A tyrosine on one of the target's helices sits where the first and third helices of a small binder meet, along with a connecting loop. The target is a DUF3958 family protein from Vagococcus, possibly just one domain of it, and the binder is a 63-residue minibinder.

Target sequence: MEQWDELHQKEQKLLEKEDRLNREIKQVRQIKDLYEAHFNESGDFMSELHHTFYKNDGNYIYESIRDDYLHESRKIINGLDEDEEALICAKKQVQQEITTVFEEKKKVALEEASYER

Starting binder: MRRRRGEVSARLLERPPEFDVRIFGRLLRLFEETPPDPEEVEEVRRRLDDILERFRRELEALA

The two are predicted to dock like this:
């Protein structure tokens, strides 16, 4: 009874933590989507300028600017991917804890039923 | 070594990365120094400003 109640309270807190992690994962994915769309739009415009105004392949200054942008963009996306991966791993750990607590609640409930006759 | 969970995404939601302004500025200066029509330079500036402002608004809406 008291033991079951403590486990039940622990389970509820873990479920709340899982919900928070789900919201954080959703937000990271939304941020990543916005940045990817922005980088794609920016890259497309840079390509439009190059194609329209500098059709010769010899413009090394333009290529340097494009390469700098791609490099910086990749760093941003990689960081967001790492954040997402860390959150997914944290969620999996919480899910395992929830399963463990649920099984312990079931064991306690069965033990109490055996005493009731 | 390992970043704190969510640190990068929190920073990126708060403000756009500084390299946008720096790199778009380099692109605009390259275009200004090439002998293009002045009207074309102003159109490129306007489109770059639109890209940055739209992105800023999208980030604010998400926050």
């Amino acid at each position: 009874m008291e033991q079951w109640d403590e486990l039940h309270q622990k389970e509820q807190k873990l479920l709340e933590k899982e919900d928070r992690l789900n919201r954080e994962i959703k937000q990271v994915r939304q941020i990543k989507d916005l940045y990817e769309a922005h980088f794609n739009e920016s890259g497309d415009f840079m390509s439009e300028l190059h194609h329209t105004f500098y059709k010769n392949d010899g413009n090394y200054i333009y290529e340097s600017i494009r390469d700098d942008y791609l490099h910086e963009s990749r760093k941003i996306i990689n960081g967001l991917d790492e954040d997402e991966e860390a959150l997914i791993c944290a969620k999996k750990q919480v899910q395992q804890e929830i399963t463990t607590v649920f099984e312990e609640k079931k064991k306690v409930a069965l033990e109490e039923a055996s005493y009731e006759r | 070594m390992r970043r704190r969970r969510g640190e990068v995404s929190a920073r990126l939601l708060e403000r756009p990365p500084e390299f946008d302004v720096r790199i778009f500025g380099r692109l605009l200066r390259l275009f200004e120094e090439t002998p293009p029509d002045p009207e074309e330079v102003e159109e490129v500036r306007r489109r770059l400003d639109d890209i940055l402002e739209r992105f800023r608004r999208e980030l604010e809406a998400l926050a």

Every structure and binding effect we discuss is predicted by computer, with nothing measured in a laboratory.

That tyrosine is the target's Tyr35, part of a long, largely hydrophobic helical face bordered by acidic residues. Each trial mutates the parent sequence, meaning the best binder so far, and is compared with it. Mutated residues always belong to the binder, and the partners they touch belong to the target.

## Trial 1: L13D+F55N

Leu13, on helix 1, touches Ile31, while Phe55, on helix 3, lies against Leu34, Tyr35 and His38. We expect a weaker binder. Aspartate finds no lasting partner and asparagine keeps only His38, so small polar groups probably cover this patch poorly.

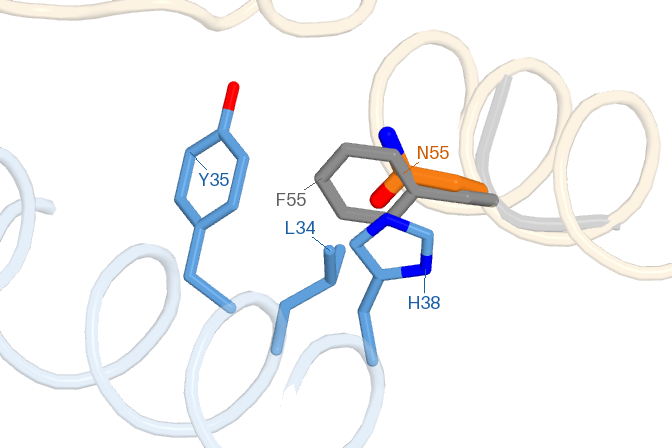
F55N beside Leu34, Tyr35 and His38, with the old side chain gray, the new one orange and target residues blue. Throughout, dashed lines are the polar contacts of just the one model drawn; a bond that most other predictions lack is treated as absent in the text.

## Trial 2: L48N+I51T

On helix 3, Leu48 and Ile51 both meet Phe45, and Ile51 also reaches Glu41. This variant is expected to bind more weakly. Both replacements merely graze the target, suggesting that Phe45 needs larger nonpolar neighbours.

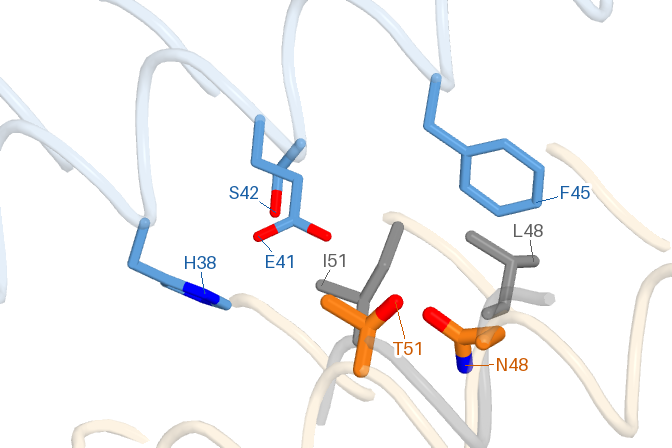
L48N+I51T with the target's His38, Glu41, Ser42 and Phe45.

## Trial 3: L12K+F55T

Leu12 nestles among Tyr35, Ile76 and Leu80, its backbone hydrogen-bonded to Tyr35, which Phe55 also touches. The prediction is a far weaker binder. Lysine has no stable contact, and threonine holds only His38, now with a hydrogen bond. Losing hydrophobic cover around Tyr35 is the likely cost.

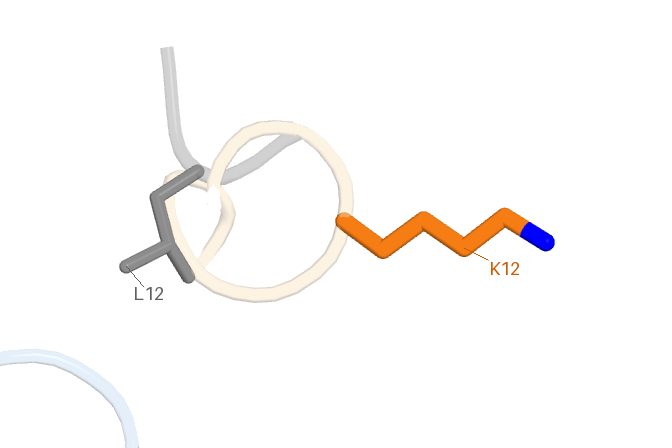
L12K, with the old binder overlaid on the new pose and no target residue near enough to draw.

## Trial 4: R5L+S9E

Arg5, in the opening loop, rests against Ala86, Leu87 and Ala90, and Ser9, on helix 1, hydrogen-bonds to Asp83. This pair is expected to give a stronger binder, and becomes the parent sequence. Leucine meets Asp83 and Leu87, glutamate reaches Val28 and Ile31, and Leu12 gains Ile31. Better packing may outweigh placing glutamate near the like-charged Asp83.

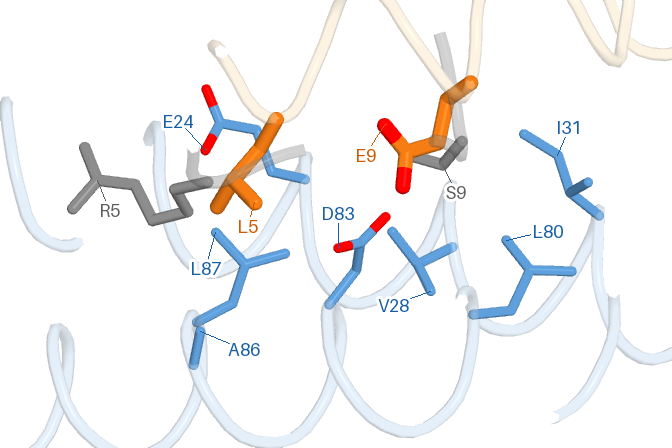
R5L+S9E with target residues including Val28, Ile31, Asp83 and Leu87.

## Trial 5: L12M+D20N

Leu12 now touches Ile31, Tyr35, Ile76 and Leu80, while Asp20, on helix 2, hydrogen-bonds to His38 and Tyr69. Conservative as these mutations look, a far weaker binder is expected. Methionine retains only Tyr35, and asparagine only His38. Leucine's branched shape, aspartate's charge, or both may matter.

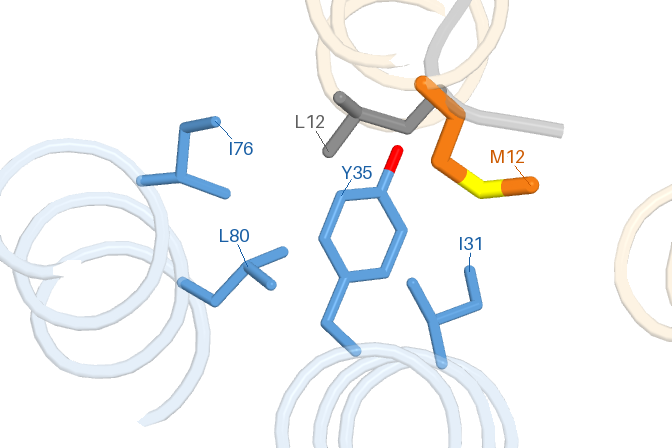
L12M with the target's Ile31, Tyr35, Ile76 and Leu80.

## Trial 6: F24N+L27W

Along helix 2, Phe24 covers Ser42, Met46 and Tyr69, and Leu27 touches Leu49. Expected binding is much weaker. Asparagine loses hold of the target, although tryptophan spreads over Met46, Leu49, Tyr62 and Ile65. The added bulk apparently cannot replace Phe24, and may itself disturb the fit.

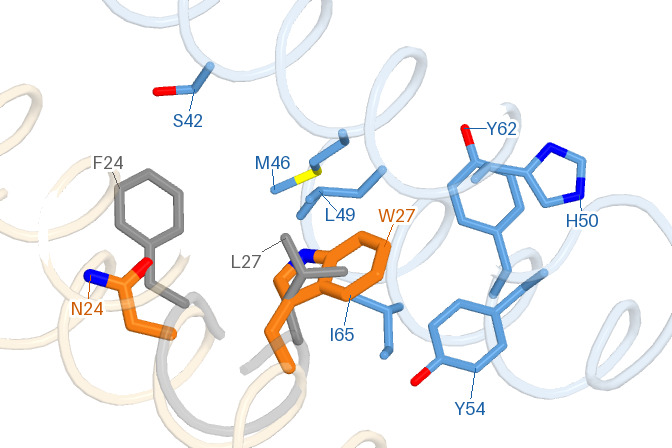
F24N+L27W with target residues including Ser42, Met46, Leu49 and Tyr62.

## Trial 7: V8F+E40L

Val8, on helix 1, only brushes Asp83, and Glu40, on helix 3, lies against Phe53. We expect a stronger binder, so both mutations join the parent sequence. Phenylalanine extends across Ile76, Gly79 and Leu80, plausibly using the room left by glycine's lack of a side chain. Leucine offers Phe53 an uncharged partner, and either mutation could supply the gain.

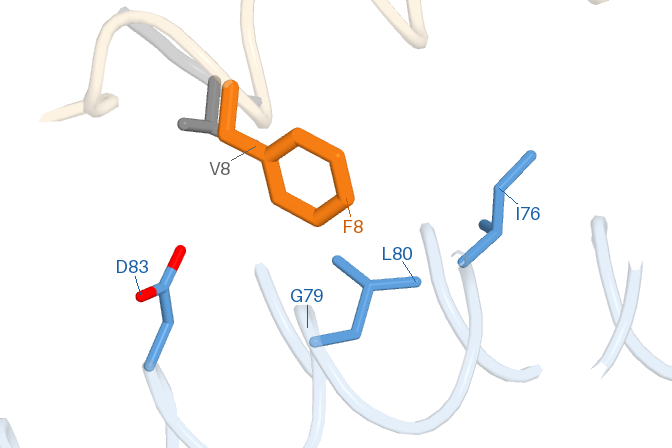
V8F with the target's Ile76, Gly79, Leu80 and Asp83.

## Trial 8: L13H+R54G

Leu13 contacts Ile31, and Arg54, on helix 3, forms a salt bridge with Glu41. The result is expected to be a far weaker binder. Neither replacement keeps a partner, and Phe8 and Glu9 lose contacts too, hinting that helix 1 shifts.

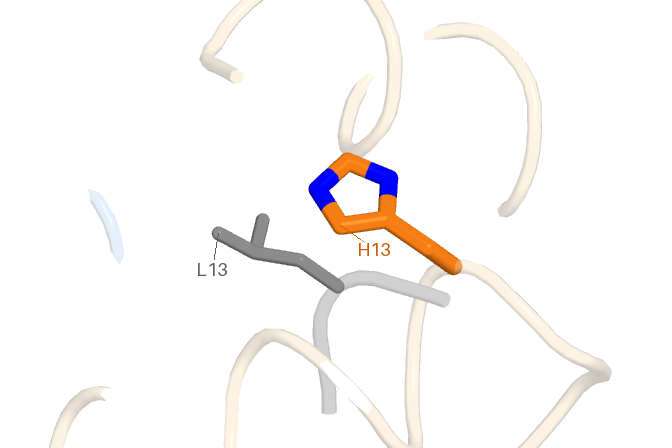
L13H, with the old binder superimposed on the new pose and no target residue within drawing range.

## Trial 9: F31Y+T34W

At the end of helix 2, Phe31 meets Leu49, Phe53 and Tyr54, and Thr34 touches Tyr54. Predicted binding is essentially unchanged, so the parent sequence stays. Tyrosine keeps Leu49 and Phe53 and hydrogen-bonds to Leu49's backbone, while tryptophan finds no consistent partner. The new bond may offset the loss of Tyr54.

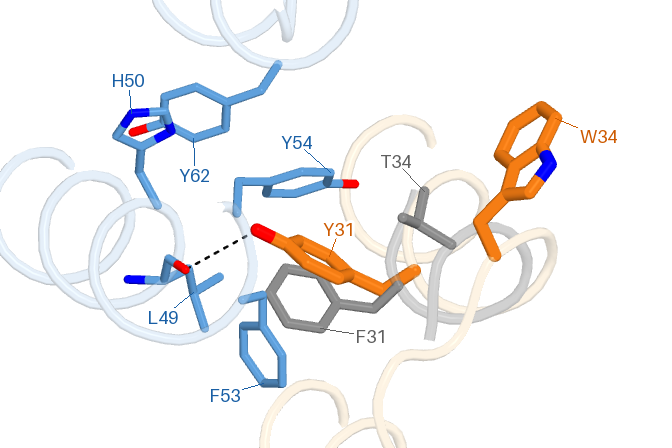
F31Y+T34W with target residues including Leu49, Phe53 and Tyr54.

## Trial 10: R22Y+V44W

Arg22, on helix 2, makes salt bridges with Asp68 and Glu72, while Val44, on helix 3, touches Phe45 and Leu49. A weaker binder is expected. Tyrosine engages nothing steadily; tryptophan adds Thr52, but Phe24 loses Ser42 and Met46. Lost charge pairing or crowding could be responsible.

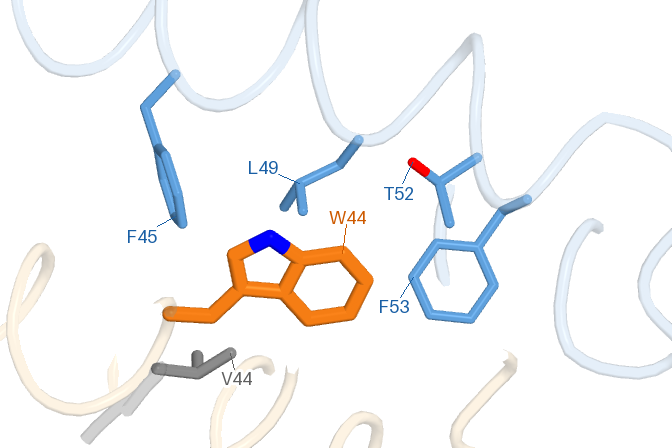
V44W with the target's Phe45, Leu49, Thr52 and Phe53.

## Trial 11: L5R+E9S

In the current parent sequence, Leu5 has no regular partner, while Glu9 touches Val28, Ile31, Leu80 and Asp83. Restoring the starting residues gives a binder expected to be about as strong. Arginine returns to Leu87 and Ala90, and serine again hydrogen-bonds to Asp83. The earlier advantage seems to fade once Phe8 and Leu40 are present.

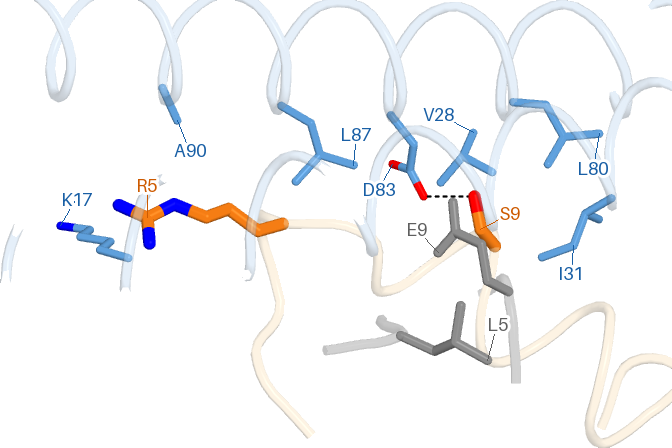
L5R+E9S with target residues including Ile31, Asp83, Leu87 and Ala90.

## Trial 12: R4Y+F31Y

Arg4, in the opening loop, has no lasting contact, and Phe31 sits against Leu49, Phe53 and Tyr54. Here we expect a much weaker binder. Tyr4 skims Ala86, while Tyr31 loses Phe53 and bonds to His50's backbone. F31Y was tolerated alongside T34W, and these contacts do not explain so large a drop.

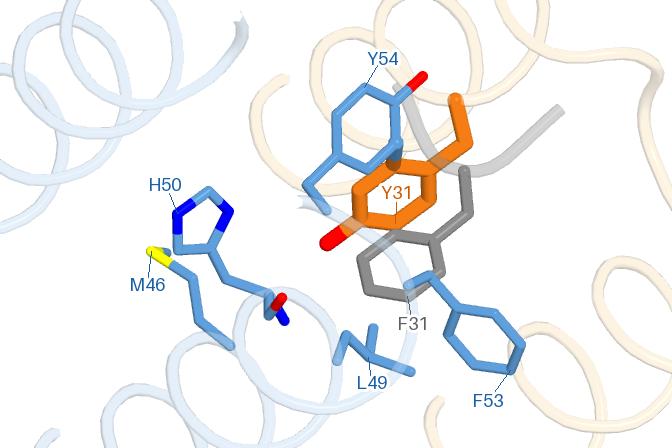
F31Y with target residues including Leu49, His50, Phe53 and Tyr54.

## Trial 13: R26A+R54G

Arg26, on helix 2, hydrogen-bonds to Ser64, touches Ile65 and pairs with Asp68; Arg54 pairs with Glu41. The binder is expected to be neither stronger nor weaker. Alanine keeps only Ile65 and glycine nothing, so these salt bridges seem dispensable. That points to L13H as the likelier cause of the drop in trial 8.

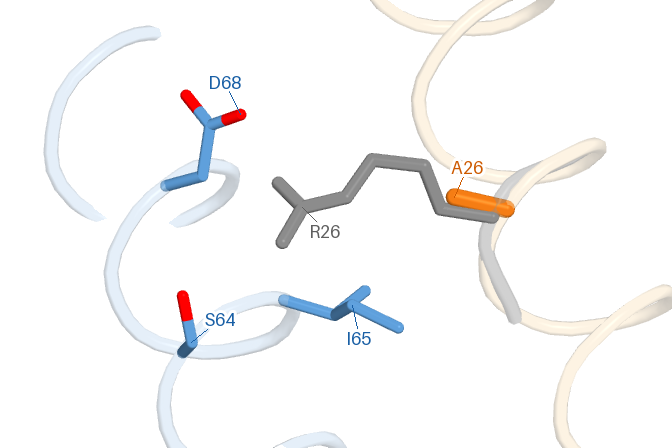
R26A with the target's Ser64, Ile65 and Asp68.

## Trial 14: L5N+F8L

Leu5 lacks a stable partner, whereas Phe8 spans Ile76, Gly79 and Leu80. We expect a comparable binder. Asparagine is likewise unengaged, and leucine retains Gly79 and Leu80, suggesting that position 8 needs no aromatic ring.

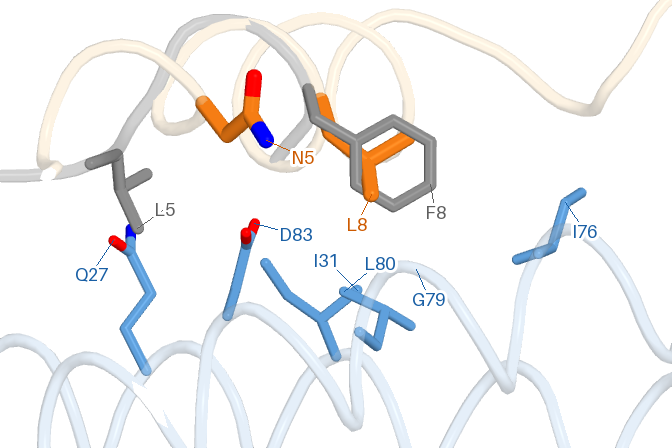
L5N+F8L with target residues including Ile76, Gly79 and Leu80.

## Trial 15: P16V+R47L

Pro16, in the loop after helix 1, lightly touches Tyr35. Arg47, on helix 3, lies along Phe45 and forms a salt bridge with Glu48. This variant is expected to be a far weaker binder. Valine contacts Tyr35 and leucine keeps Phe45, but the salt bridge disappears and helix 1's contacts rearrange. The lost charge or a looser loop might account for it.

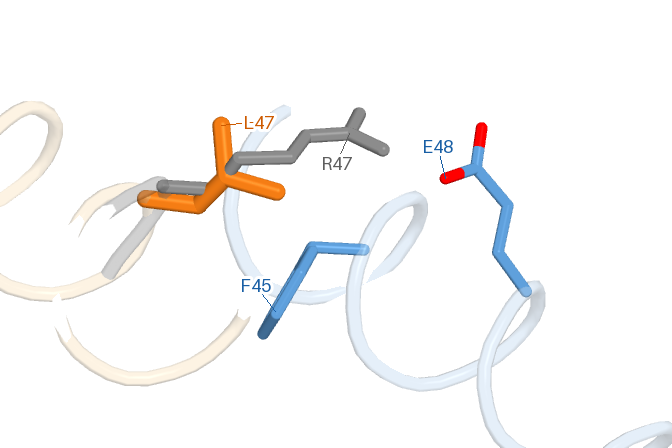
R47L with the target's Phe45 and Glu48.

## Trial 16: L12K+F55Y

Leu12 fills the space among Ile31, Tyr35, Ile76 and Leu80, and Phe55 covers Leu34, Tyr35 and His38. A far weaker binder is predicted. Tyrosine preserves Phe55's partners, whereas lysine keeps only Ile31 and the backbone bond to Tyr35. As with the other replacements of Leu12, Ile76 and Leu80 are abandoned, making position 12 the likelier cause.

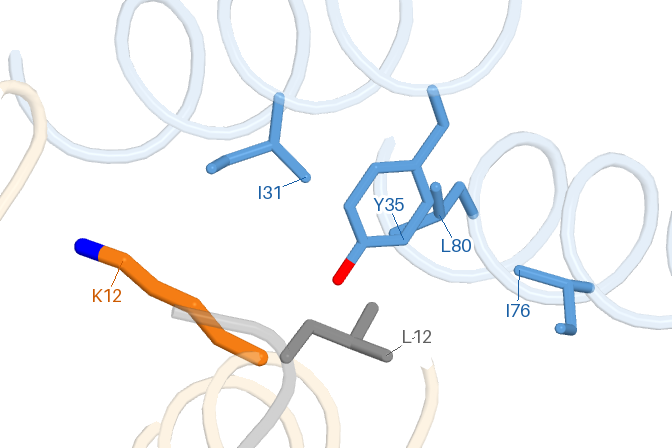
L12K with the target's Ile31, Tyr35, Ile76 and Leu80.

## Trial 17: R3Y+R26Q

Arg3, in the opening loop, is unattached, while Arg26 engages Ser64, Ile65 and Asp68. Expected binding stays about level. Tyrosine reaches the target's Arg23 and Gln27, hydrogen-bonding to the former, and glutamine keeps only Ile65. Again, the charge at position 26 appears optional.

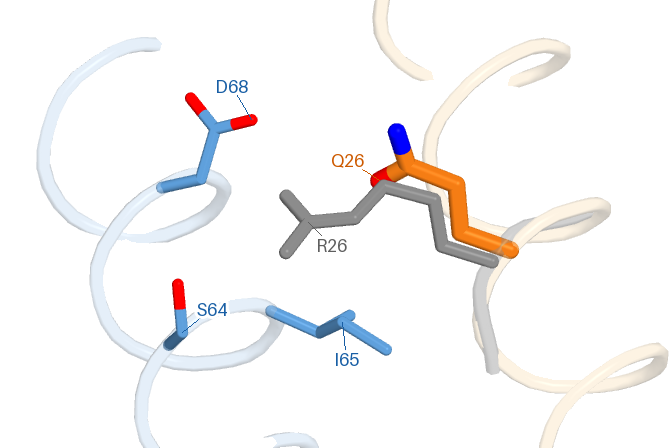
R26Q with the target's Ser64, Ile65 and Asp68.

## Trial 18: D20W+L30I

Asp20 bonds to His38 and Tyr69. Leu30, on helix 2, fits among Tyr54, Ile61, Tyr62 and Ile65, with a backbone hydrogen bond to Tyr54. We expect a much weaker binder. Tryptophan touches His38, Ser42 and Tyr69 but bonds only to His38, and isoleucine meets just Phe53 and Ile61. Both sites may be sensitive to shape.

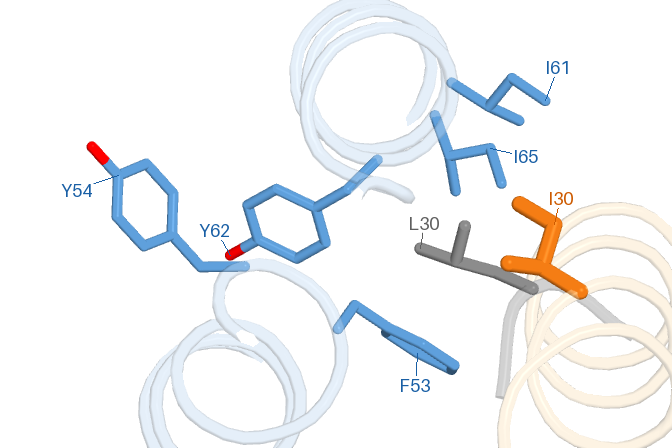
L30I with the target's Phe53, Tyr54, Ile61, Tyr62 and Ile65.

## Trial 19: F19I+D20V

Early in helix 2, Phe19 contacts Phe39, Tyr69, Glu72 and Ile76, next to Asp20's bonds with His38 and Tyr69. The binder is expected to be weaker. Isoleucine keeps only Glu72, valine touches Tyr69 without bonding, and Arg22's salt bridges vanish. Together these losses probably loosen this end of the helix.

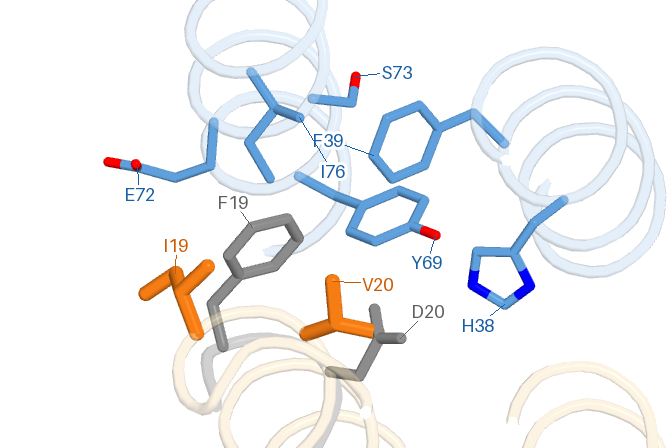
F19I+D20V with target residues including His38, Phe39, Tyr69 and Glu72.

## The best design and what the target wants

The best design comes from trial 7 and carries R5L+V8F+S9E+E40L. It is expected to be a far stronger binder than the starting design, and its interface is predicted with confidence.

Final binder: MRRRLGEFEARLLERPPEFDVRIFGRLLRLFEETPPDPELVEEVRRRLDDILERFRRELEALA

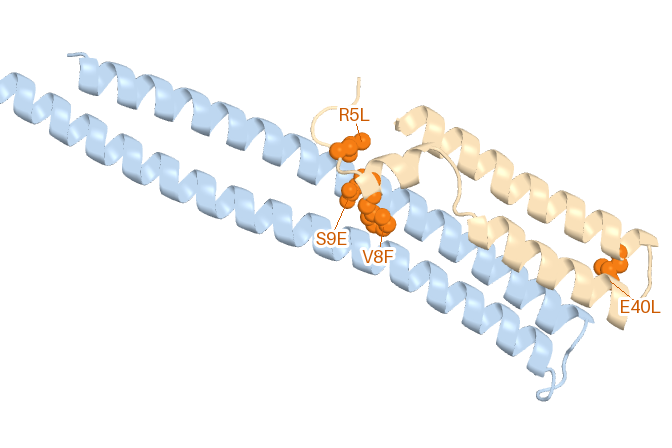
The final complex, with the target pale blue, the binder pale orange and side chains that differ from the start as orange spheres.

Since mutations always came in pairs, single positions are judged by inference. The predictions favor a hydrophobic cluster around the target's Tyr35 and Ile31, supplied by binder Leu12, Leu13 and an aromatic at 55, with phenylalanine or leucine at 8 over Gly79 and Leu80. On helix 2 they favor Phe19 and Phe24 against Tyr69, and Leu30 by Tyr62. On helix 3 they favor nonpolar residues at 48 and 51 against Phe45, and possibly at 40 against Phe53.

Among the binder's polar residues, Asp20 looks worth keeping for its bonds to His38 and Tyr69, as perhaps do Arg22 and Arg47 opposite the target's acids. Positions 5, 9, 26 and 54 appear more forgiving. The predictions argue against putting charged or small polar side chains into the hydrophobic cluster, and against assuming that a bulkier or chemically similar residue will fit.